Engineer: A phenylalanine on one of the target's strands lies against the binder's third helix. The target is a putative lumazine-binding protein from bacterium A37T11, or possibly one domain of it.

Target: MKMIVTPLFSAFIIFTSFTASKADGKPSNVSAVNNTLAQYVATVTQGRADHLDQLFSDSFTQRINGSGKANTFNKSQTIGLLKANKNIQQQCTTTFSIVDENNGCSIAKVEMKYPSFTKVDYVTITKDEKGYQVSQVVTTFK

Starting minibinder: MIQELYLRLRAIRLELMAAAESGNFKAYMKENGDEIVDLMEKFVDEVKKRNEYTLQSIHILYSILANIAGYGQENGIDDELVEKVKEIVERVFE

The two are predicted to dock like this:
């Protein structure tokens, strides 16, 4: 009896910490922002690579802040990596939430906890004539 | 040379996943662990030497670390090997 014991049991649980905003003086389209954030998370954690051109703004940038070297990548470079990882499920525990918002700009924190490190994406979602799109990601590792 | 190292590391990532799926991960690491460490060290050195900090180069390093640590935890891989791989990956930013 040699069983494939726990091959891909990356217990993948998305906990949504969304709080529906009441109209208490902060104008926001909470469901649209949450939908954009969910699409981003599905892309980076589940390899969902459809509609990437609509997900990211044309001026999108990604930075990876390691120790002393910061590198900035554009939309085309980021989409290229995401397409190369299409359908690859990440073996991490993911949590995400909106941590701030003001005037059509929302900041989300996405934590992807792996056994030996955590990948943290700070995701900026902004509204323009094309709707809500991801306009910046800053990626760090801890 | 850096492209060839990258392609070998991509192949290694797939082999790690296949070994884990087939229940052969511990045997695979016993046979290949030293080569993987050596290739990762060479790749990090080439990335730094050539200033090739691409999304692909950073992603493959962390993907291999994620697989070794994750499957290793389930398959009794020596913590020393996991820590060595982590040290190599983190050196890319030093």
């Amino acid at each position: 009896m040699k069983m494939i014991v726990t091959p891909l049991f990356s217990a993948f649980i998305i906990f949504t910490s969304f709080t529906a905003s009441k109209a208490d003086g902060k104008p926001s389209n909470v469901s649209a922002v949450n939908n954009t954030l969910a699409q981003y998370v599905a892309t980076v954690t589940q390899g969902r690579a459809d509609h990437l051109d609509q997900l990211f703004s044309d001026s999108f940038t990604q930075r990876i802040n390691g120790s002393g070297k910061a590198n900035t990548f554009n939309k085309s470079q980021t989409i290229g990596l995401l397409k190369a990882n299409k359908n690859i499920q990440q073996q991490c525990t993911t949590t995400f939430s909106i941590v701030d918002e003001n005037n059509g700009c929302s900041i989300a924190k996405v934590e992807m906890k792996y056994p030996s490190f955590t990948k943290v994406d700070y995701v900026t979602i902004t509204k323009d004539e094309k709707g809500y799109q991801v306009s910046q990601v800053v990626t760090t590792f801890k | 040379m850096i492209q060839e190292l990258y392609l070998r590391l991509r192949a290694i990532r797939l082999e790690l996943m296949a070994a884990a799926e087939s229940g052969n991960f511990k045997a695979y690491m016993k046979e290949n662990g030293d080569e993987i460490v050596d290739l990762m060290e060479k790749f990090v050195d080439e990335v730094k030497k050539r200033n090739e900090y691409t999304l692909q180069s950073i992603h493959i390093l962390y993907s291999i670390l994620a697989n070794i640590a994750g499957y290793g935890q389930e398959n009794g891989i020596d913590d020393e090997l996991v820590e060595k791989v982590k040290e190599i990956v983190e050196r890319v930013f030093e």

Analyst: That is target Phe117, which meets binder Tyr62, Leu65 and Ala66. The structures and binding effects here are a model's predictions, presumably reasonable but never measured.

Engineer: Does R13H/E21I/L65Y/Y71R help or hurt? Binder Arg13 hydrogen-bonds to target Asn85 and touches Ile88, while Glu21 grazes the target. Leu65 contacts target Phe117, and Tyr71 bonds to target Gln91.

Analyst: It is predicted to hurt badly, leaving no reliable pose. Losing hydrogen bonds or crowding target Phe117 could be responsible.

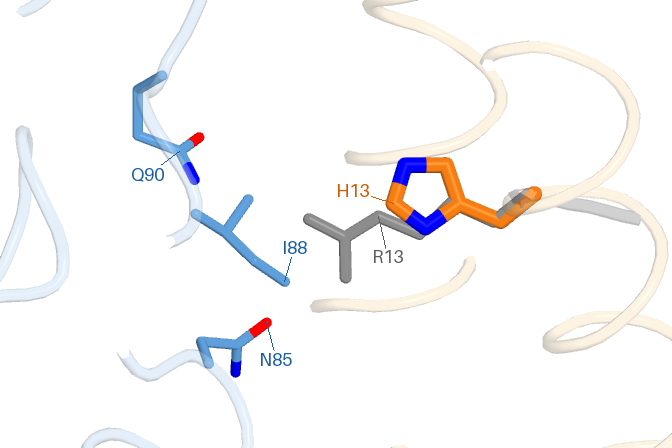
R13H overlaid on the starting pose, with the old side chain gray, the new one orange, and target Asn85, Ile88 and Gln90 blue. These views use one predicted model apiece and draw its polar contacts as dashes; the text follows the consensus of the predictions, so the two can differ.

Engineer: Is E21D/K86Q worth synthesizing? Binder Glu21 brushes target Ile4 and Pro7, and Lys86, in helix 4, bonds to the backbone of target Ser116.

Analyst: No, it is expected to bind worse. Gln86 keeps that bond and Asp21 has no lasting contact, so the contacts explain little.

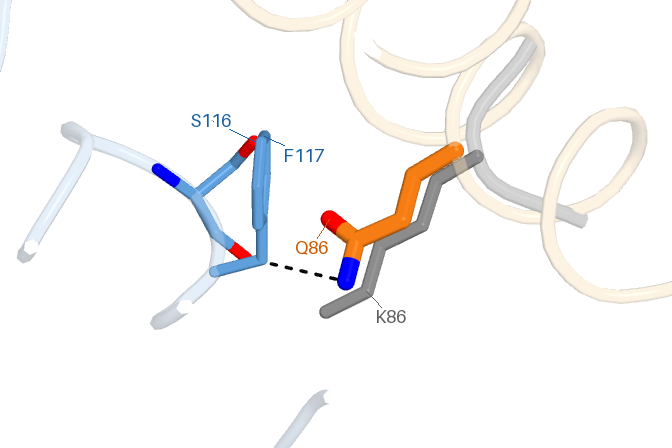
K86Q beside target Ser116 and Phe117.

Engineer: Could G70S tighten the hold? Binder Gly70, in helix 3, only skims target Pro115.

Analyst: Yes, the modelled hold is tighter, and this becomes the working design. Ser70 rests on target Pro115 and bonds to the backbone of Gln91, while binder Phe93 gains target Phe141. Serine's small hydroxyl probably supplies an anchor that glycine cannot.

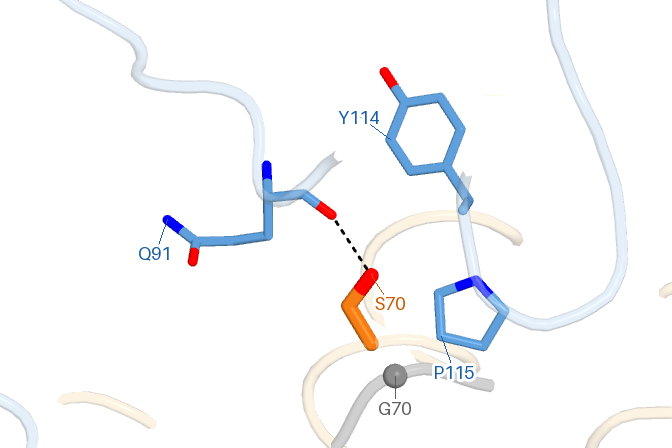
G70S with target Gln91, Tyr114 and Pro115.

Engineer: What does A66G/A69H/E74L/F93L do? Binder Ala66 touches target Tyr114 and Phe117, Ala69 meets target Pro115, and Glu74 is peripheral. Phe93 covers target Ile64, Gly66, Ser67 and Phe141.

Analyst: Predicted binding falls sharply, with no dependable pose. Leucine may cover too little in place of the ring, or histidine may crowd the proline.

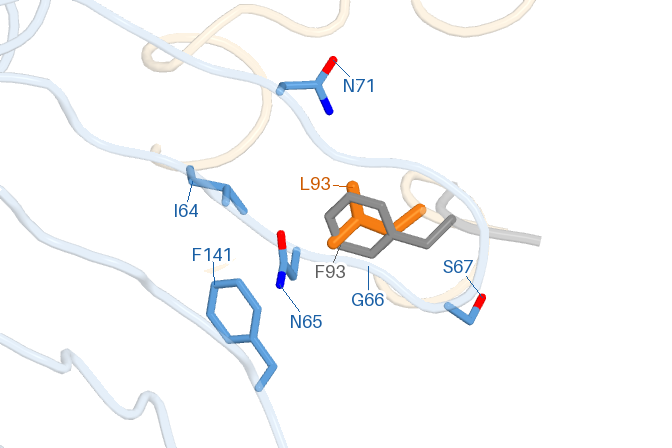
F93L near target Ile64, Gly66, Ser67 and Phe141.

Engineer: Would you make M17T/F93T? Binder Met17, in helix 1, touches target Ile88, and Phe93 covers that same patch.

Analyst: No, it should bind far worse, by the prediction. Thr93 keeps target Phe141 and a backbone bond to Ser67, but loses Ile64 and Gly66. Neither Thr17 nor Arg13 holds target Ile88. Both threonines seem too short to replace the nonpolar packing.

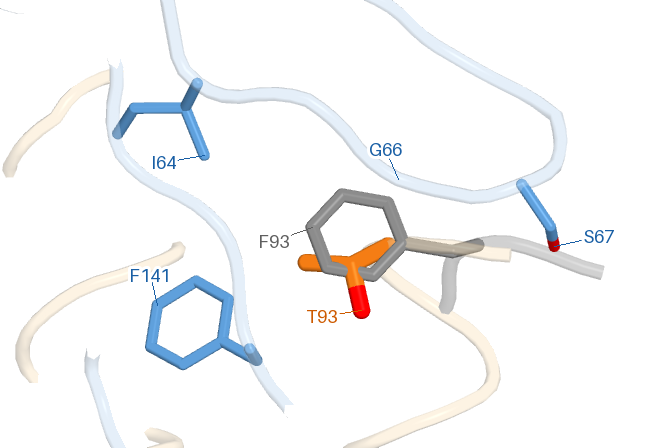
F93T with target Ile64, Gly66, Ser67 and Phe141.

Engineer: Might M17K/Y53F/L55F/Y62L grip harder? Binder Met17 touches target Ile88, and loop residue Tyr53 touches target Lys69. Leu55 nestles among target Ile64, Phe73, Gln77, Thr78 and Leu81, and Tyr62 spans target Phe117 and Phe141.

Analyst: No, the computed grip is far looser, and no convincing pose emerges. Phenylalanine may overfill the leucine's pocket, while Leu62 gives up aromatic packing.

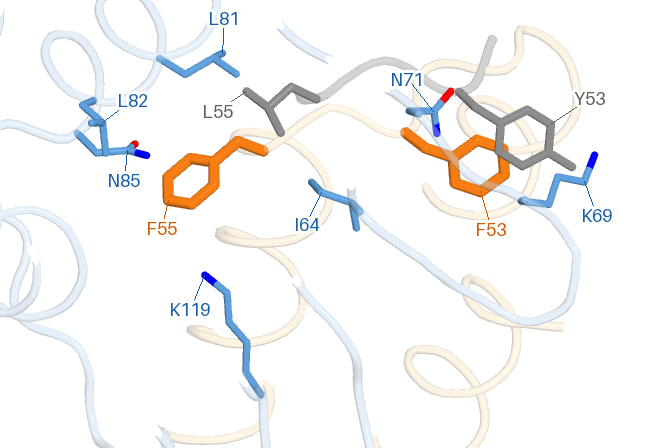
L55F and Y53F near target Ile64, Lys69, Asn71 and Leu81.

Engineer: Does E21K/A66G help or hurt? Binder Glu21 grazes target Ile4, and Ala66 lies against target Tyr114 and Phe117.

Analyst: It helps in the prediction, and both mutations join the working design. Lys21 makes no stable contact, and Gly66 just brushes the rings. Elsewhere, binder Arg10 bonds to the backbone of target Ala84, Gln56 reaches target Leu81, and His59 reaches target Asn85. Losing a methyl may let the helix settle differently, though the charge reversal could also contribute.

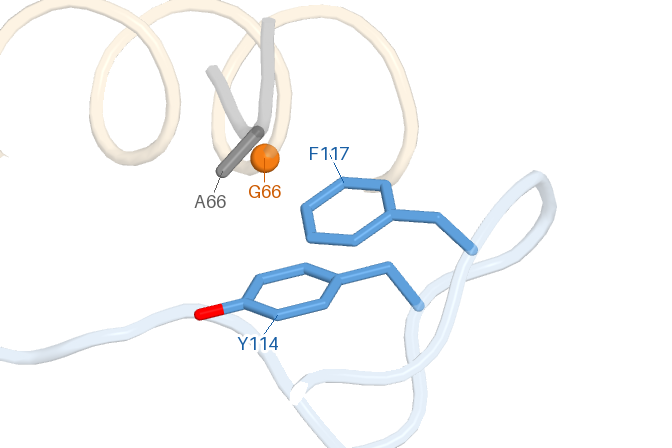
A66G beside target Tyr114 and Phe117.

Engineer: Is Y53D/I58F/S70L/K86N worth making? Binder Tyr53 touches target Lys69 and Ile58 touches target Ile64. Ser70 and Lys86 bond to the backbones of target Gln91 and Ser116, respectively.

Analyst: No, expected binding is much weaker, without a trustworthy pose. Leucine cannot make serine's bond and asparagine has less reach than lysine, though neither is a proven cause.

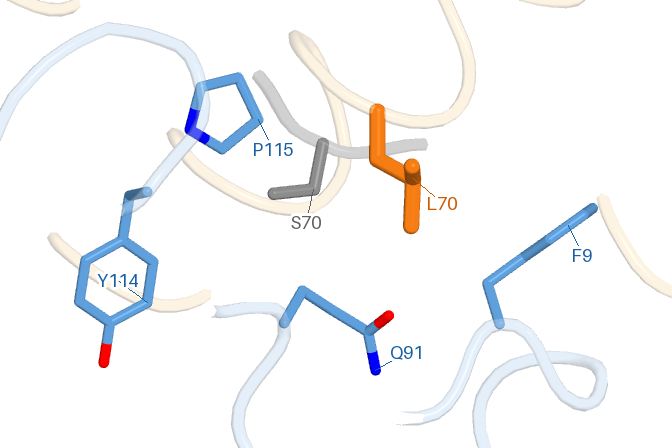
S70L among target Phe9, Gln91, Tyr114 and Pro115.

Engineer: Could N67G/S70A hold tighter? Binder Asn67 skims target Gln91, whose backbone accepts the bond from Ser70.

Analyst: No, the predicted hold is looser. Ala70 touches target Gln91 and Pro115 without that bond, and Gly67 has no firm contact. Binder Arg13 also loses its bond to target Asn85. The missing hydroxyl may matter, as may another glycine loosening the helix.

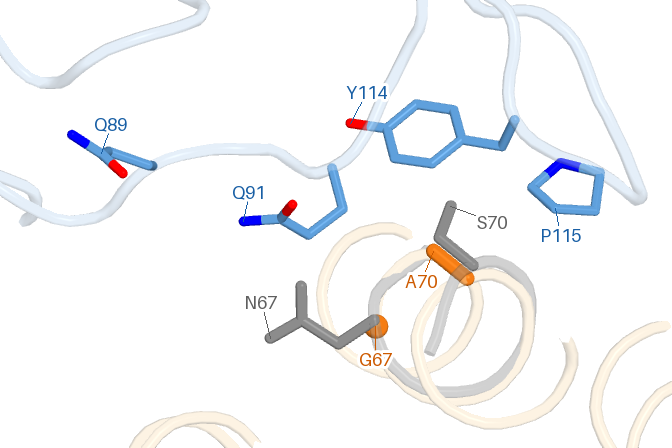
S70A and N67G with target Gln89, Gln91, Tyr114 and Pro115.

Engineer: How does R13L/Y53A/A69W/E74F affect binding? Binder Arg13 engages target Asn85 and Ile88. Tyr53, Ala69 and Glu74 touch target Lys69, Pro115 and Leu8, respectively.

Analyst: It hurts greatly in the model, which finds no clear pose. Leu13 cannot form arginine's bond, and tryptophan may be too large beside the proline.

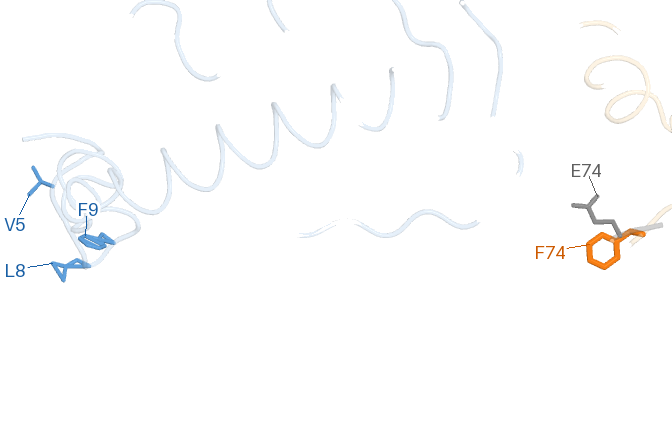
E74F near target Val5, Leu8 and Phe9.

Engineer: Does R13Y/A20L/I58E/F93L merit synthesis? Binder Arg13 still bonds to target Asn85, and Ala20 has no regular partner. Ile58 touches target Ile64, and Phe93 covers target Gly66, Ser67 and Phe141.

Analyst: No, predicted binding is far poorer and the pose uncertain. Putting a charge against target Ile64 is one plausible cost among several.

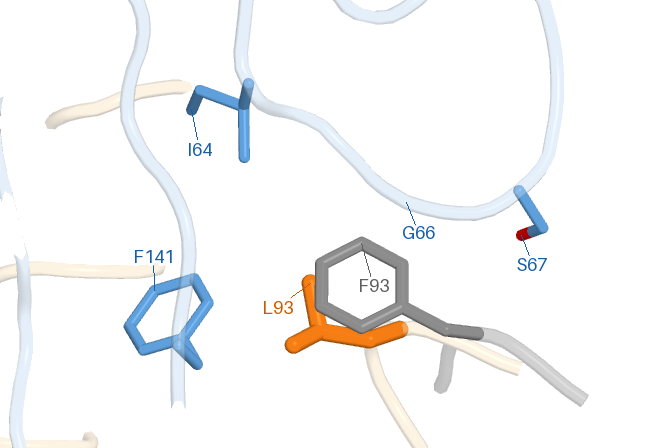
F93L beside target Ile64, Gly66, Ser67 and Phe141.

Engineer: Could Y53L/H59E/N67Q/A69S strengthen the hold? Binder Tyr53 touches target Lys69, and His59 lies on target Leu81 and Asn85. Asn67 grazes target Gln91, and Ala69 meets target Pro115.

Analyst: Yes, the computed hold is stronger, and all four enter the working design. Glu59 keeps target Leu81 and bonds to Asn85, while Ser69 bonds to the side chain and backbone of target Ser116. Leu53 moves to target Asn71, Gln67 has no consistent contact, and binder Ser63 gains a bond to target Gln90. The added hydrogen bonds plausibly outweigh some lost packing, but no mutation can be credited alone.

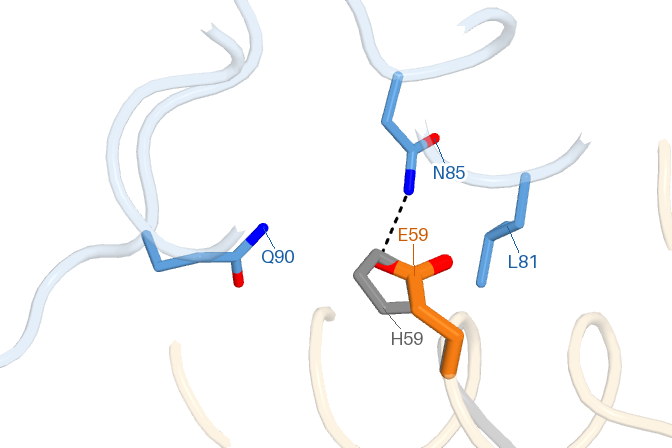
H59E with target Leu81, Asn85 and Gln90.

Engineer: Does T54I/L65W/Q73L/F93H help or hurt? Binder Thr54 skims target Phe73, Leu65 meets target Phe117, and Gln73 meets target Pro115. Phe93 covers target Ile64, Gly66 and Phe141.

Analyst: It is predicted to hurt severely, with no settled pose. Tryptophan may be too bulky, or histidine a poor match for a nonpolar patch.

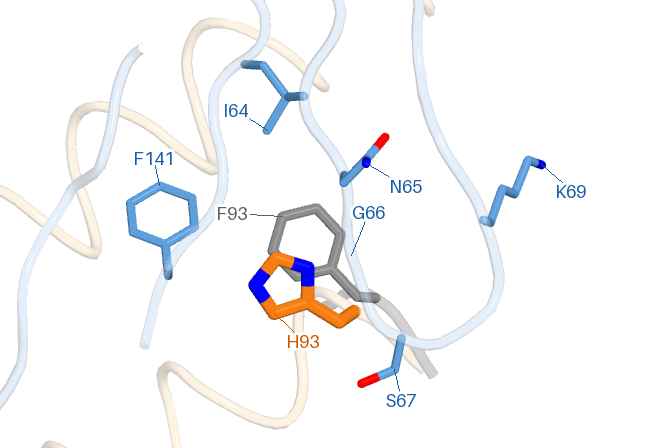
F93H near target Ile64, Gly66, Ser67 and Phe141.

Engineer: Should I synthesize E59H/G66A/S69A/Q73E? Binder Glu59 and Ser69 bond to target Asn85 and Ser116, respectively. Gly66 brushes target Tyr114 and Phe117, and Gln73 touches target Pro115.

Analyst: No, it is expected to bind much worse. His59 and Ala69 make contact without those bonds, Ala66 returns to the rings, and Glu73 stays on the proline. Binder Ser63 also loses target Gln90. Packing apparently cannot replace this polar network, although the new charge may contribute.

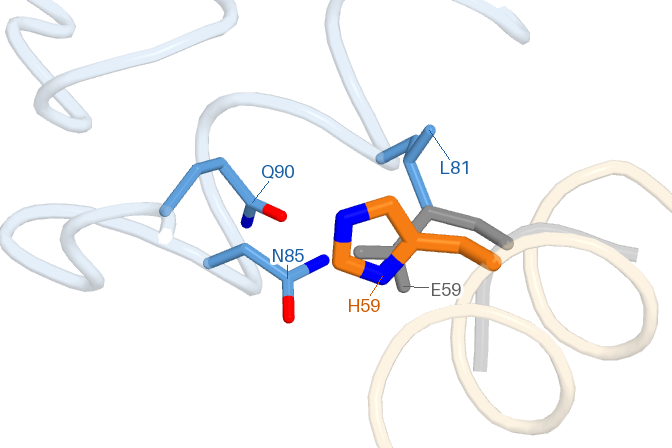
E59H beside target Leu81, Asn85 and Gln90.

Engineer: Might R10L/G66R hold tighter? Binder Arg10, in helix 1, bonds to target Asn85 and the backbone of Ala84. Gly66 sits close to target Tyr114 and Phe117.

Analyst: No, the modelled hold is far looser, with no credible pose. Leucine cannot make those bonds, and arginine probably lacks room by the rings.

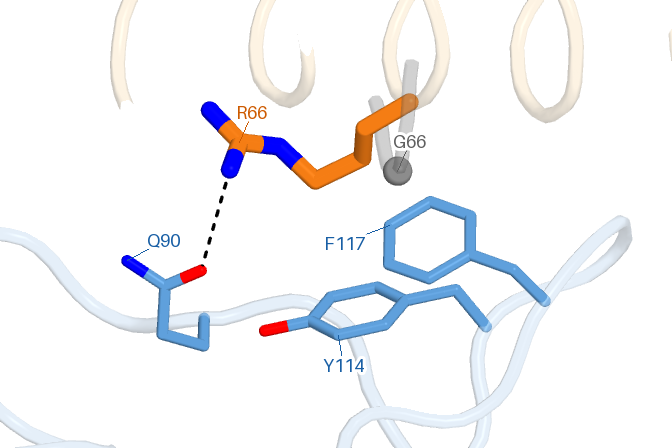
G66R with target Gln90, Tyr114 and Phe117.

Engineer: What is the effect of L53I/S63G/L65I/K86R? Binder Leu53 and Leu65 touch target Asn71 and Phe117, while Ser63 and Lys86 bond to target Gln90 and Ser116.

Analyst: Predicted binding suffers greatly. Both isoleucines and Arg86 keep the old partners, but Gly63 loses its own. Binder Arg13 drops its bond to target Asn85, and Ser69 its bond to the target Ser116 backbone. Modest swaps may together shift the helix out of alignment.

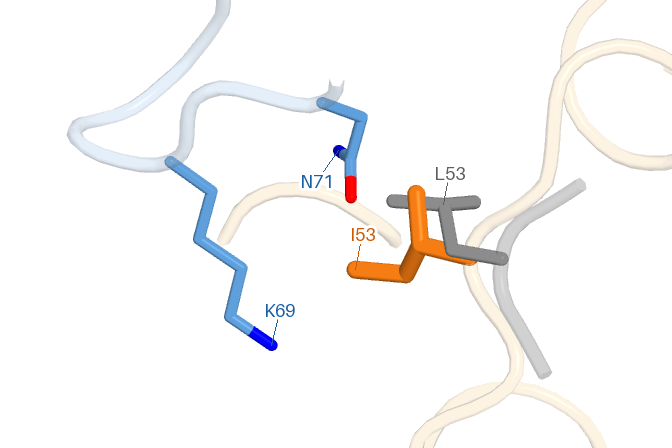
L53I near target Lys69 and Asn71.

Engineer: Is Y6F/R13M/S70H/E74K worth making? Binder Tyr6 grazes target Leu81, and Glu74 has no persistent contact. Arg13 bonds to target Asn85 and Ser70 to the target Gln91 backbone.

Analyst: No, it is predicted to bind worse. Met13 only brushes target Ile88, His70 touches target Gln91 without bonding, and Phe6 and Lys74 have no stable partners. Binder Ser63 loses its bond too, so weakened polar anchoring is a likely reason.

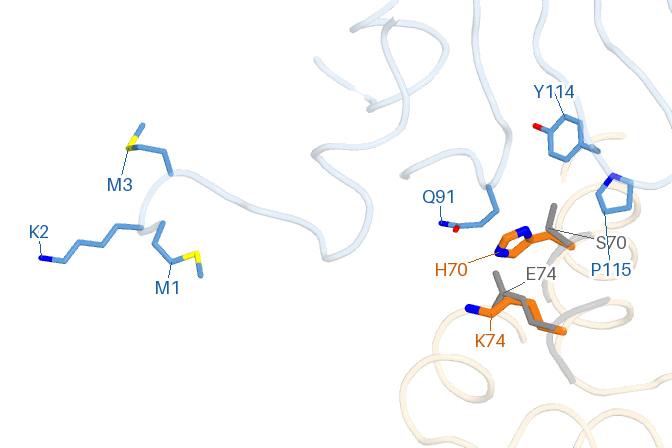
S70H and E74K with target Met1, Lys2, Met3, Gln91, Tyr114 and Pro115.

Engineer: Which design is best overall?

Analyst: The one carrying E21K/Y53L/H59E/A66G/N67Q/A69S/G70S. Its predicted binding is far better than the starting design's, with a confidently modelled interface.

Final minibinder: MIQELYLRLRAIRLELMAAAKSGNFKAYMKENGDEIVDLMEKFVDEVKKRNELTLQSIEILYSILGQISSYGQENGIDDELVEKVKEIVERVFE

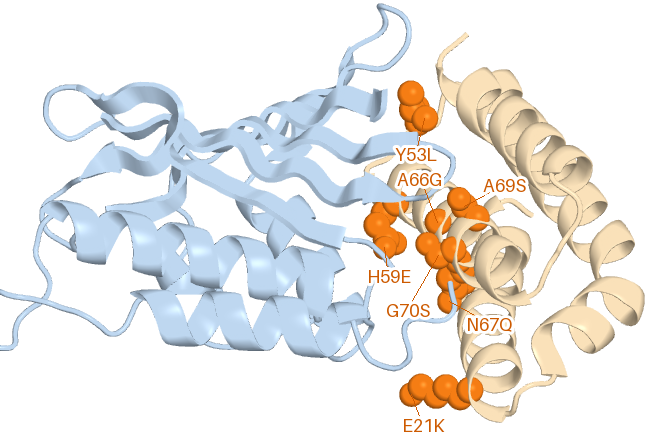
The final complex, with the target pale blue, the binder pale orange and the changed side chains as orange spheres.

Engineer: What does this target want from a binder?

Analyst: The predictions favor a nonpolar core edged with hydrogen bonds. Binder Leu55, Ile58, Tyr62, Leu65 and Phe93 cover the surface formed by target Ile64, Phe73, Leu81, Phe117 and Phe141. Around it, binder Arg10, Arg13 and Glu59 reach target Asn85. Small hydroxyls suit the target's loops, with binder Ser63, Ser69 and Ser70 bonding to Gln90, Ser116 and Gln91, respectively, and Lys86 also reaching the Ser116 backbone.

They disfavor bulk at binder positions 65, 66, 69 and 70, charge at 58, and giving up the arginines or Phe93. Only G70S is tested alone, so the other preferences are inferred from combined mutations.